Client: My target is the DNA sulfur modification protein DndE from Pseudomonadota, or possibly one domain of it: MERVKLTSTARNQLATIKRRTGIEHNNAICRHALCISLANPSVPPDENFAFAGGLEIDWRTLTGGQDDLYTNLLIVRLLSEGKRVSEDAIRQAFLQHVHRGLSYLVSRREEDLLAELASTLAHTV

The starting binder is a nanobody, numbered sequentially rather than by an antibody scheme: EVQLVESGGGLVQAGESLRLSCAASGSISSVYAEGWYRQPPGKQREGVAAILLRNFVVYAESVKGRFAISKANAKNTVYLQMNSLRPEDTAVYYCKVDNSDGEYWGQGTQVTVSS

This is the structural model for those sequences.
Amino acid sequence: MERVKLTSTARNQLATIKRRTGIEHNNAICRHALCISLANPSVPPDENFAFAGGLEIDWRTLTGGQDDLYTNLLIVRLLSEGKRVSEDAIRQAFLQHVHRGLSYLVSRREEDLLAELASTLAHTV
Amino acid sequence: EVQLVESGGGLVQAGESLRLSCAASGSISSVYAEGWYRQPPGKQREGVAAILLRNFVVYAESVKGRFAISKANAKNTVYLQMNSLRPEDTAVYYCKVDNSDGEYWGQGTQVTVSS
């Protein structure tokens, strides 16, 4: 998995989260969003994502050079759900989880958002 | 093209050990996971253990501490060491390899644990 796409909705959510938290980089926010959603035991909805007006990011750049770690997190999640493990399945799991995580972060009050991100940083660093 | 051939199944008493082997034919490239699944009688197939990227290993909770997965890269072989076997471990055990293009399954090997 070399490149990943985000929707225009996710792009807007990232801009909002950056404004509220002062975090400067989309990649760090995406990593937090991904981990928050992966920790949620409910299965995210299976949906067809529309990428017009969104973002495209190198996987290595998004993961901060920890490609295999984040790919393994997605693989572990797929295995726990009894799903096949293929590049397409991993990519779809990434999309489902990062978008759910961004929606969660955007919905938090500013004080709660900083606490959530501080806790997630302790796990992702 | 990958063919998987399993061996090492059989009938054992509770508390005994077995070692399963899965030999892969041909070159394996872009592998995401190599692992073992089992199908108990009358139940759905379930995951047992897998080796992921950078040799990270995961286990089902029911086998943690009793089973150990490993591989010998020089032999293209994945092993499952099964210790302290229980009657509920009775199942057909399948080897599986997942790569960028799809999944590959072995034929299955029967493991029967009598009480």

How does it sit?

Consultant: Every structure and outcome here is computed, not measured in a lab. The binder's Tyr32, in CDR1, lies against the target's Thr71, Ile75, Val85, Glu87 and Ile90. From CDR2, Leu52, Leu53 and Arg54 cover the target's helix between Asp68 and Ile75. CDR3 reaches Val85 in a neighboring target loop.

Client: Take the binder's aspartate 98 to glutamate. Asp98, in CDR3, rests on the target's Val85. How should that variant rank?

Consultant: Below the starting design, by prediction. Glu98 still meets Val85, so the contacts don't explain the drop.

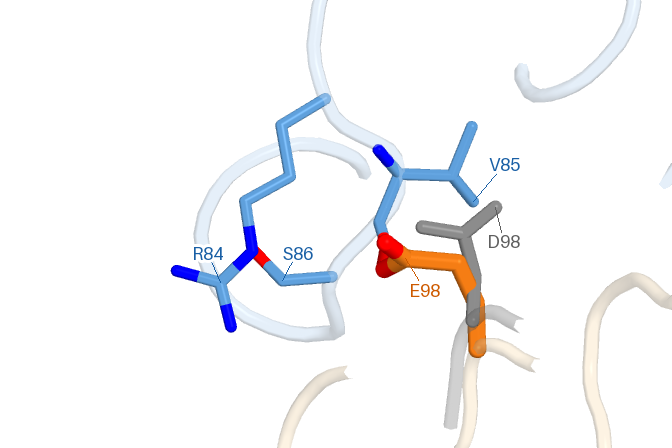
Aspartate 98 to glutamate near the target's Arg84, Val85 and Ser86, with the old side chain gray, the new one orange and target residues blue. Dashes in these pictures mark polar contacts in a single prediction; a bond that most other predictions lack is treated as absent in the text.

Client: Consider tyrosine 32 to arginine with aspartate 98 to histidine. Both old residues touch the target's Val85, and Tyr32 hydrogen-bonds to its Glu87. Weaker or stronger?

Consultant: Much weaker, the prediction says, and the binder has no reliable placement. Arginine may cover that largely nonpolar patch poorly, but either swap could be responsible.

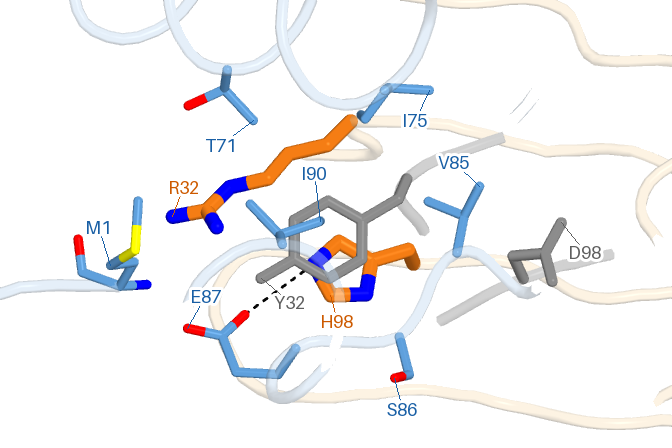
Tyrosine 32 to arginine and aspartate 98 to histidine, with target residues including Ile75, Val85 and Glu87.

Client: With only tyrosine 32 to valine, replacing the ring that lies on the target's Ile75, Val85 and Ile90, how would it fare?

Consultant: Far worse than the start, as modelled, with no dependable binding position. Valine is hydrophobic but short, so it probably cannot bridge the target's helices and loop as the ring does.

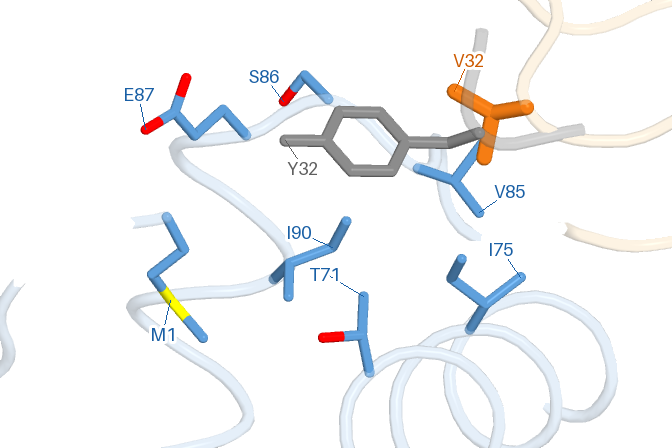
Tyrosine 32 to valine among the target's Thr71, Ile75, Val85, Glu87 and Ile90.

Client: In CDR2, Leu52 sits on the target's Asn72 and Ile75, while Val58 grazes its Val76 and Leu79. Does leucine 52 to phenylalanine with valine 58 to glycine hurt?

Consultant: Yes, predicted binding suffers badly, and how the two would meet becomes uncertain. The ring may crowd the target's helix, or glycine may loosen the binder's strand.

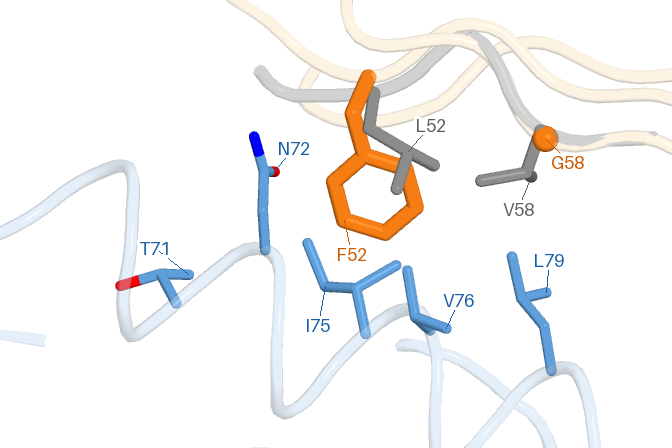
Leucine 52 to phenylalanine and valine 58 to glycine, overlaid on the earlier pose beside the target's Asn72, Ile75, Val76 and Leu79.

Client: Leu53 contacts the target's Asp68, Thr71, Asn72 and Ile75, and Ser100 in CDR3 skims its Glu87. Would leucine 53 to valine with serine 100 to threonine leave binding unaffected?

Consultant: No, it is expected to drop. Val53 keeps Asp68 and a backbone hydrogen bond to Asn72 but loses the other packing, and Thr100 makes no lasting contact. The binder's Tyr32 leaves Thr71, while its Glu103 picks up the target's Arg84. Valine's shorter reach is a plausible cause, though not an isolated one.

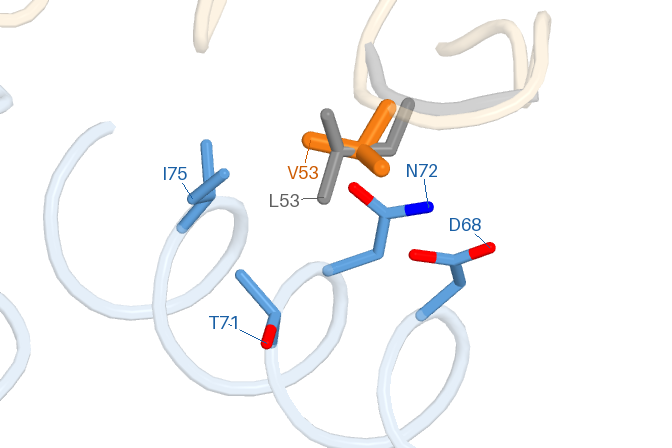
Leucine 53 to valine beside the target's Asp68, Thr71, Asn72 and Ile75.

Client: Where does leucine 52 to isoleucine with aspartate 98 to glutamate rank? The originals touch the target's Asn72 and Ile75, and its Val85, respectively.

Consultant: Far below the start in predicted binding, without a trustworthy pose. Glu98 alone costs less, which suggests isoleucine adds to the damage.

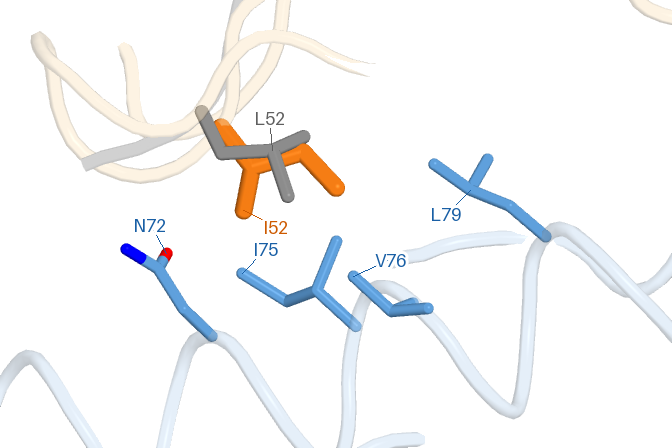
Leucine 52 to isoleucine, superimposed on the earlier pose by the target's Asn72, Ile75, Val76 and Leu79.

Client: Arg54 leans on the target's Asp68, and Asp98 on its Val85. Is arginine 54 to histidine with aspartate 98 to leucine weaker or stronger?

Consultant: Much weaker, computationally, and the complex cannot be placed with confidence. Leucine might seem a natural partner for valine, but Asp98 may help shape CDR3. The two swaps can't be separated here.

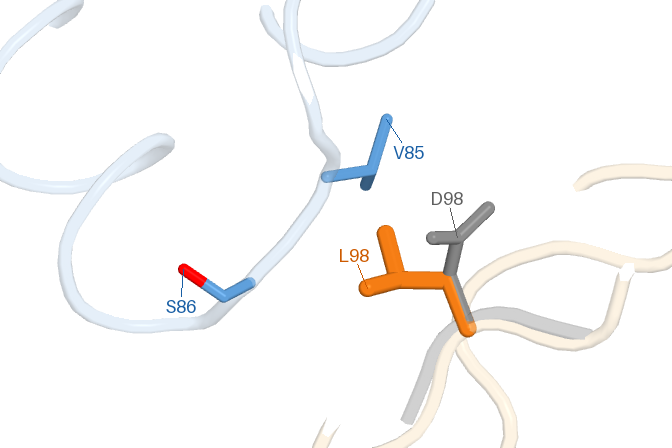
Aspartate 98 to leucine, laid over the earlier pose near the target's Val85 and Ser86.

Client: How would serine 100 to lysine fare, given that Ser100 only brushes the target's Glu87?

Consultant: Better than the start, according to the prediction, so it becomes the best design so far. Lys100 and Glu87 form a hydrogen bond between their backbones. Opposite charges could help, but the visible gain suggests CDR3 simply sits closer.

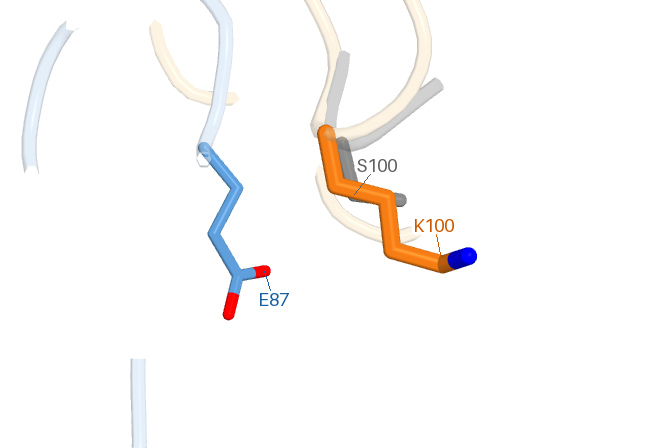
Serine 100 to lysine beside the target's Glu87.

Client: With Lys100 kept, does aspartate 98 to phenylalanine with asparagine 99 to leucine hurt? Asp98 contacts the target's Val85, and Asn99 lightly touches Val85 and Ser86.

Consultant: Yes, modelled binding falls sharply. Phe98 still rests on Val85, while Leu99 has no stable contact. This stretch of CDR3 may favor small polar residues over bulky hydrophobic ones.

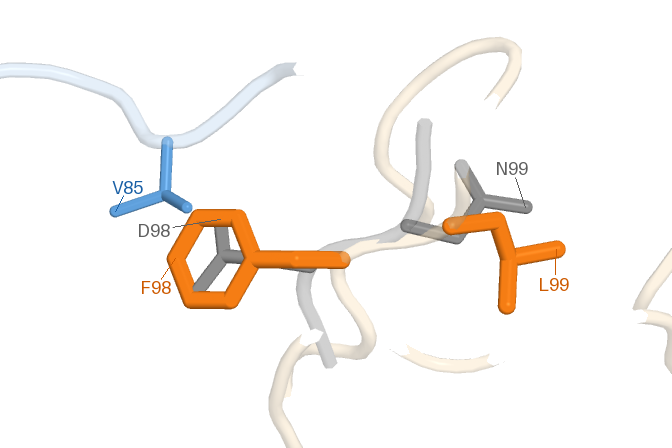
Aspartate 98 to phenylalanine and asparagine 99 to leucine, with the target's Val85.

Client: Would leucine 52 to isoleucine with valine 58 to glycine leave things unchanged? Leu52 lies on the target's Asn72 and Ile75, and Val58 just reaches its Val76.

Consultant: No, predicted binding drops steeply, and no convincing arrangement emerges. Each variant so far that replaces Leu52 behaves this way, though each carries a second swap.

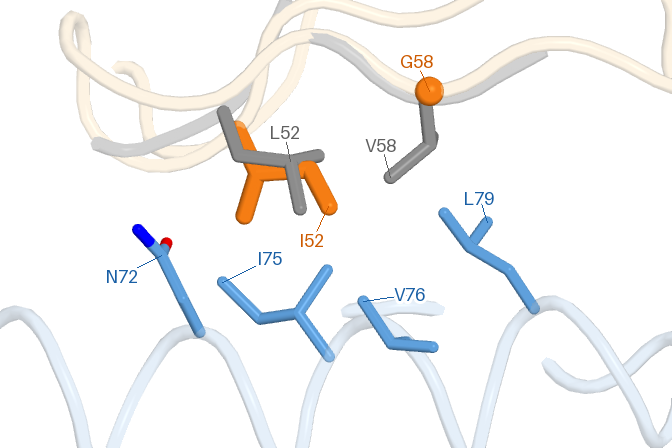
Leucine 52 to isoleucine and valine 58 to glycine, overlaid on the earlier pose by the target's Asn72, Ile75, Val76 and Leu79.

Client: Lys100 has that backbone bond with the target's Glu87. How does lysine 100 to asparagine rank?

Consultant: Level with the best design so far, by prediction, so lysine stays. Asn100 hydrogen-bonds to the backbone of Glu87, and its own backbone bonds to the target's Arg84. The binder's Tyr32 gains Ser86 but loses Thr71 and its bond to Glu87. Positive charge at 100 appears optional.

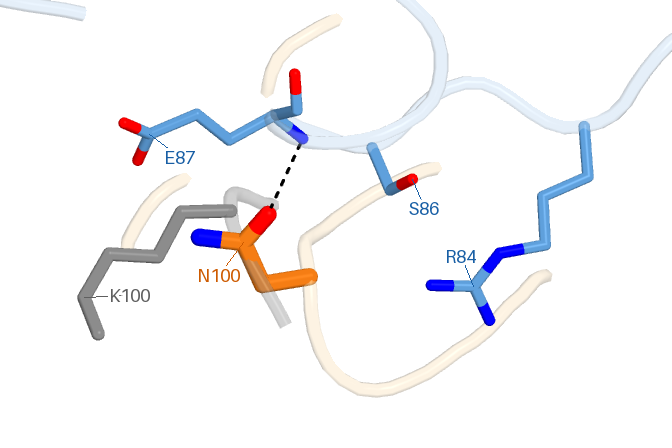
Lysine 100 to asparagine with the target's Arg84, Ser86 and Glu87.

Client: Is leucine 52 to asparagine, on its own against the target's Asn72 and Ile75, weaker or stronger?

Consultant: It is expected to be far weaker, with the pose left in doubt. Asparagine roughly shares leucine's shape but is polar, so it likely makes a poor cover for Ile75.

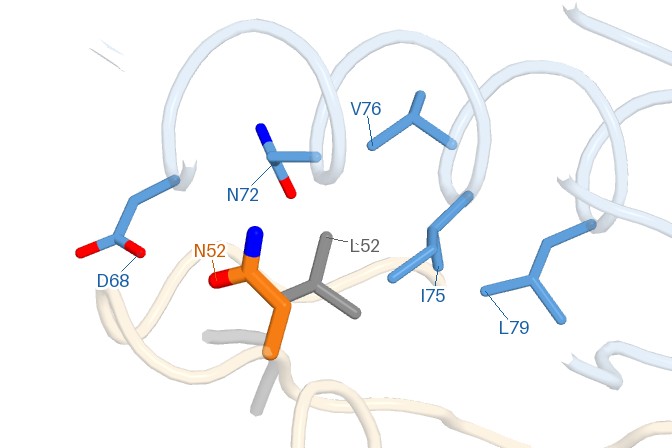
Leucine 52 to asparagine near the target's Asp68, Asn72, Ile75, Val76 and Leu79.

Client: Ala33 in CDR1 has no consistent contact, and Asn99 grazes the target's Val85 and Ser86. How would alanine 33 to valine with asparagine 99 to serine fare?

Consultant: Better, as computed, making this the best design so far. Val33 now packs against Val85, Ser99 keeps the light touch, and Lys100 forms a salt bridge with the target's Glu87. Extra hydrophobic contact is a reasonable explanation, but the credit belongs to the pair.

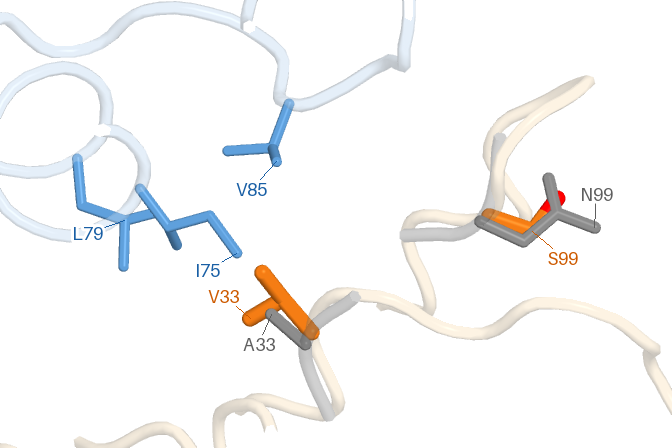
Alanine 33 to valine and asparagine 99 to serine, with the target's Ile75, Leu79 and Val85.

Client: Carrying those forward, does lysine 100 to asparagine hurt, now that Lys100 pairs with the target's Glu87?

Consultant: No, predicted binding is essentially unchanged, and lysine remains. Asn100 bonds to the backbone of Glu87. The binder's Tyr32 shifts as before and Leu53 leaves Asp68, but Val33 gains the target's Leu79 and Asp98 bonds to the backbone of Val85. These gains may offset the losses.

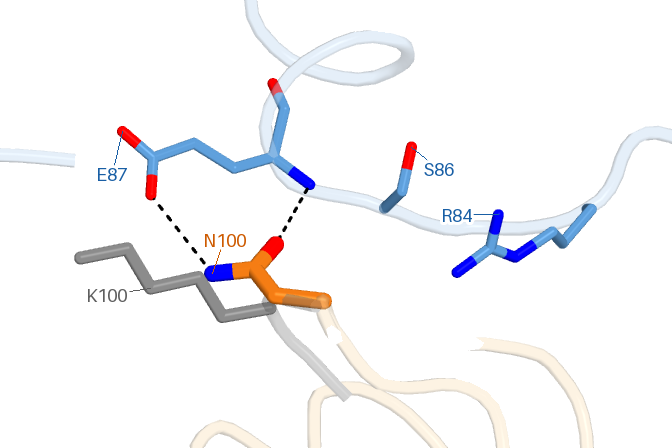
Lysine 100 to asparagine beside the target's Arg84, Ser86 and Glu87.

Client: Ser99 skims the target's Val85 and Ser86, and Gly102 its Arg84. Would serine 99 to aspartate with glycine 102 to aspartate leave binding unaffected?

Consultant: Yes, essentially, in the prediction, so neither is kept. Both aspartates stay at the fringe. The binder's Asp101 gains a backbone hydrogen bond to Arg84 while Lys100 loses its salt bridge, perhaps an even trade.

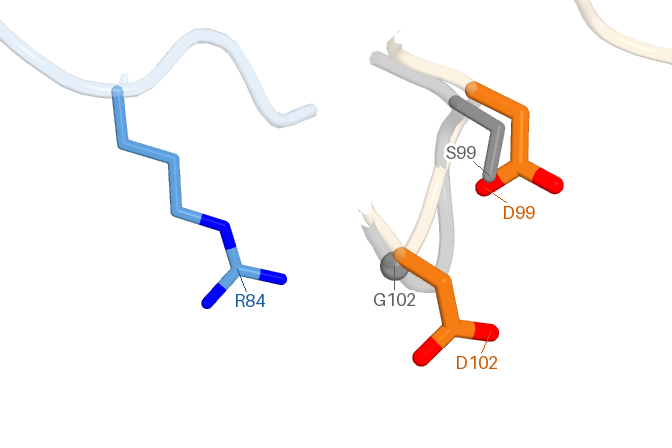
Serine 99 to aspartate and glycine 102 to aspartate, with the target's Arg84.

Client: Arg54 now has a salt bridge to the target's Asp68. Where does arginine 54 to glycine rank?

Consultant: About level in modelled binding, and arginine stays. Gly54 hardly reaches Asp68, and Leu53 loses its packing against Asn72. A salt bridge at the rim may contribute little because water competes for both charges.

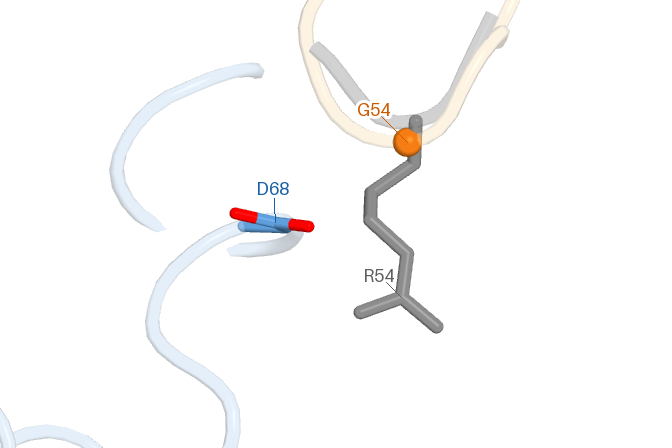
Arginine 54 to glycine beside the target's Asp68.

Client: Leu53 spans the target's Asp68, Thr71, Asn72 and Ile75. Is leucine 53 to asparagine weaker or stronger?

Consultant: Weaker, by prediction. Asn53 keeps Asp68 and the backbone bond to Asn72, and adds another hydrogen bond to Asn72. Like valine, though, it loses Thr71 and Ile75, suggesting that nonpolar coverage matters more than the added bond.

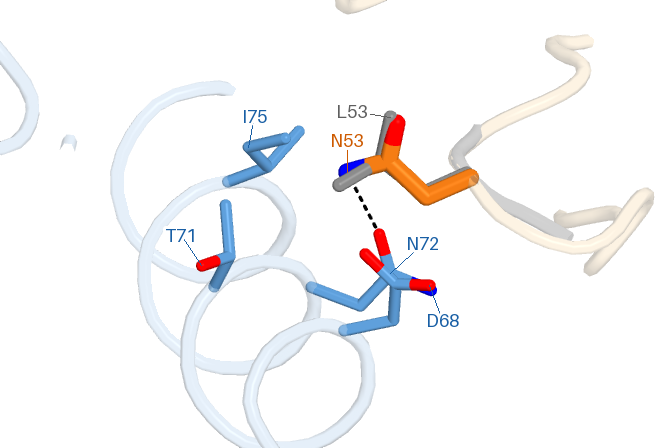
Leucine 53 to asparagine with the target's Asp68, Thr71, Asn72 and Ile75.

Client: How would leucine 52 to isoleucine fare alone, where Leu52 meets the target's Asn72 and Ile75?

Consultant: Far worse, as predicted. Ile52 holds Ile75 but trades Asn72 for Leu79. The binder's Tyr32 gains Ser86 while losing Thr71 and its bond to Glu87, and Leu53 leaves Asp68. Branching nearer the backbone probably spoils a close fit, so hydrophobicity alone seems insufficient.

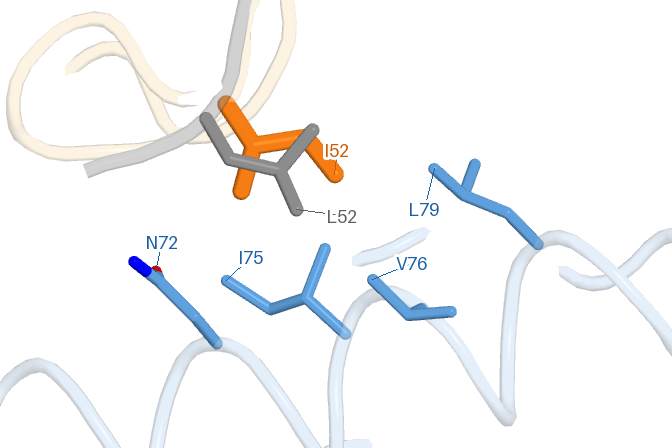
Leucine 52 to isoleucine among the target's Asn72, Ile75, Val76 and Leu79.

Client: Which design is best overall?

Consultant: The one with alanine 33 to valine, asparagine 99 to serine and serine 100 to lysine. It is predicted to bind far better than the start, with a confidently modelled interface: EVQLVESGGGLVQAGESLRLSCAASGSISSVYVEGWYRQPPGKQREGVAAILLRNFVVYAESVKGRFAISKANAKNTVYLQMNSLRPEDTAVYYCKVDSKDGEYWGQGTQVTVSS

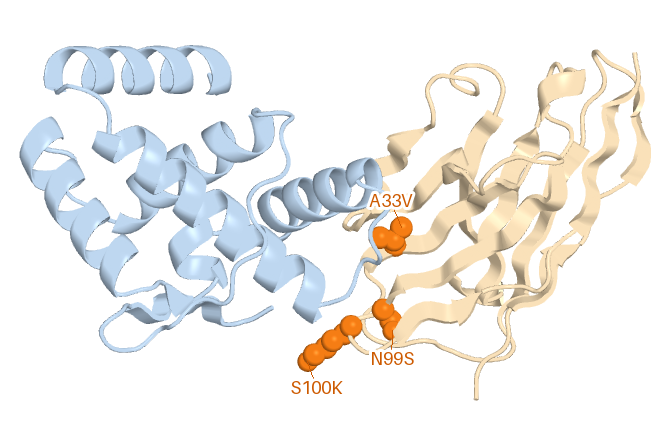
The final complex, with the target pale blue, the binder pale orange and side chains that differ from the start as orange spheres.

Client: So what does this target want from a binder?

Consultant: The predictions favor close nonpolar coverage of the target's Ile75 and Val85. On the binder, that means tyrosine's broad ring at 32, leucine specifically at 52, and leucine's reach at 53. Valine at 33 adds contact with Val85, though its benefit appears only alongside serine at 99.

In CDR3 they favor aspartate at 98, a small polar residue at 99, and lysine or asparagine at 100 to engage the target's Glu87. The final model has salt bridges from the binder's Arg54, Lys100 and Glu103 to the target's Asp68, Glu87 and Arg84, but either of the first two can go at little predicted cost. The predictions argue against shrinking 32, reshaping 52, making 52 or 53 polar, or enlarging 98.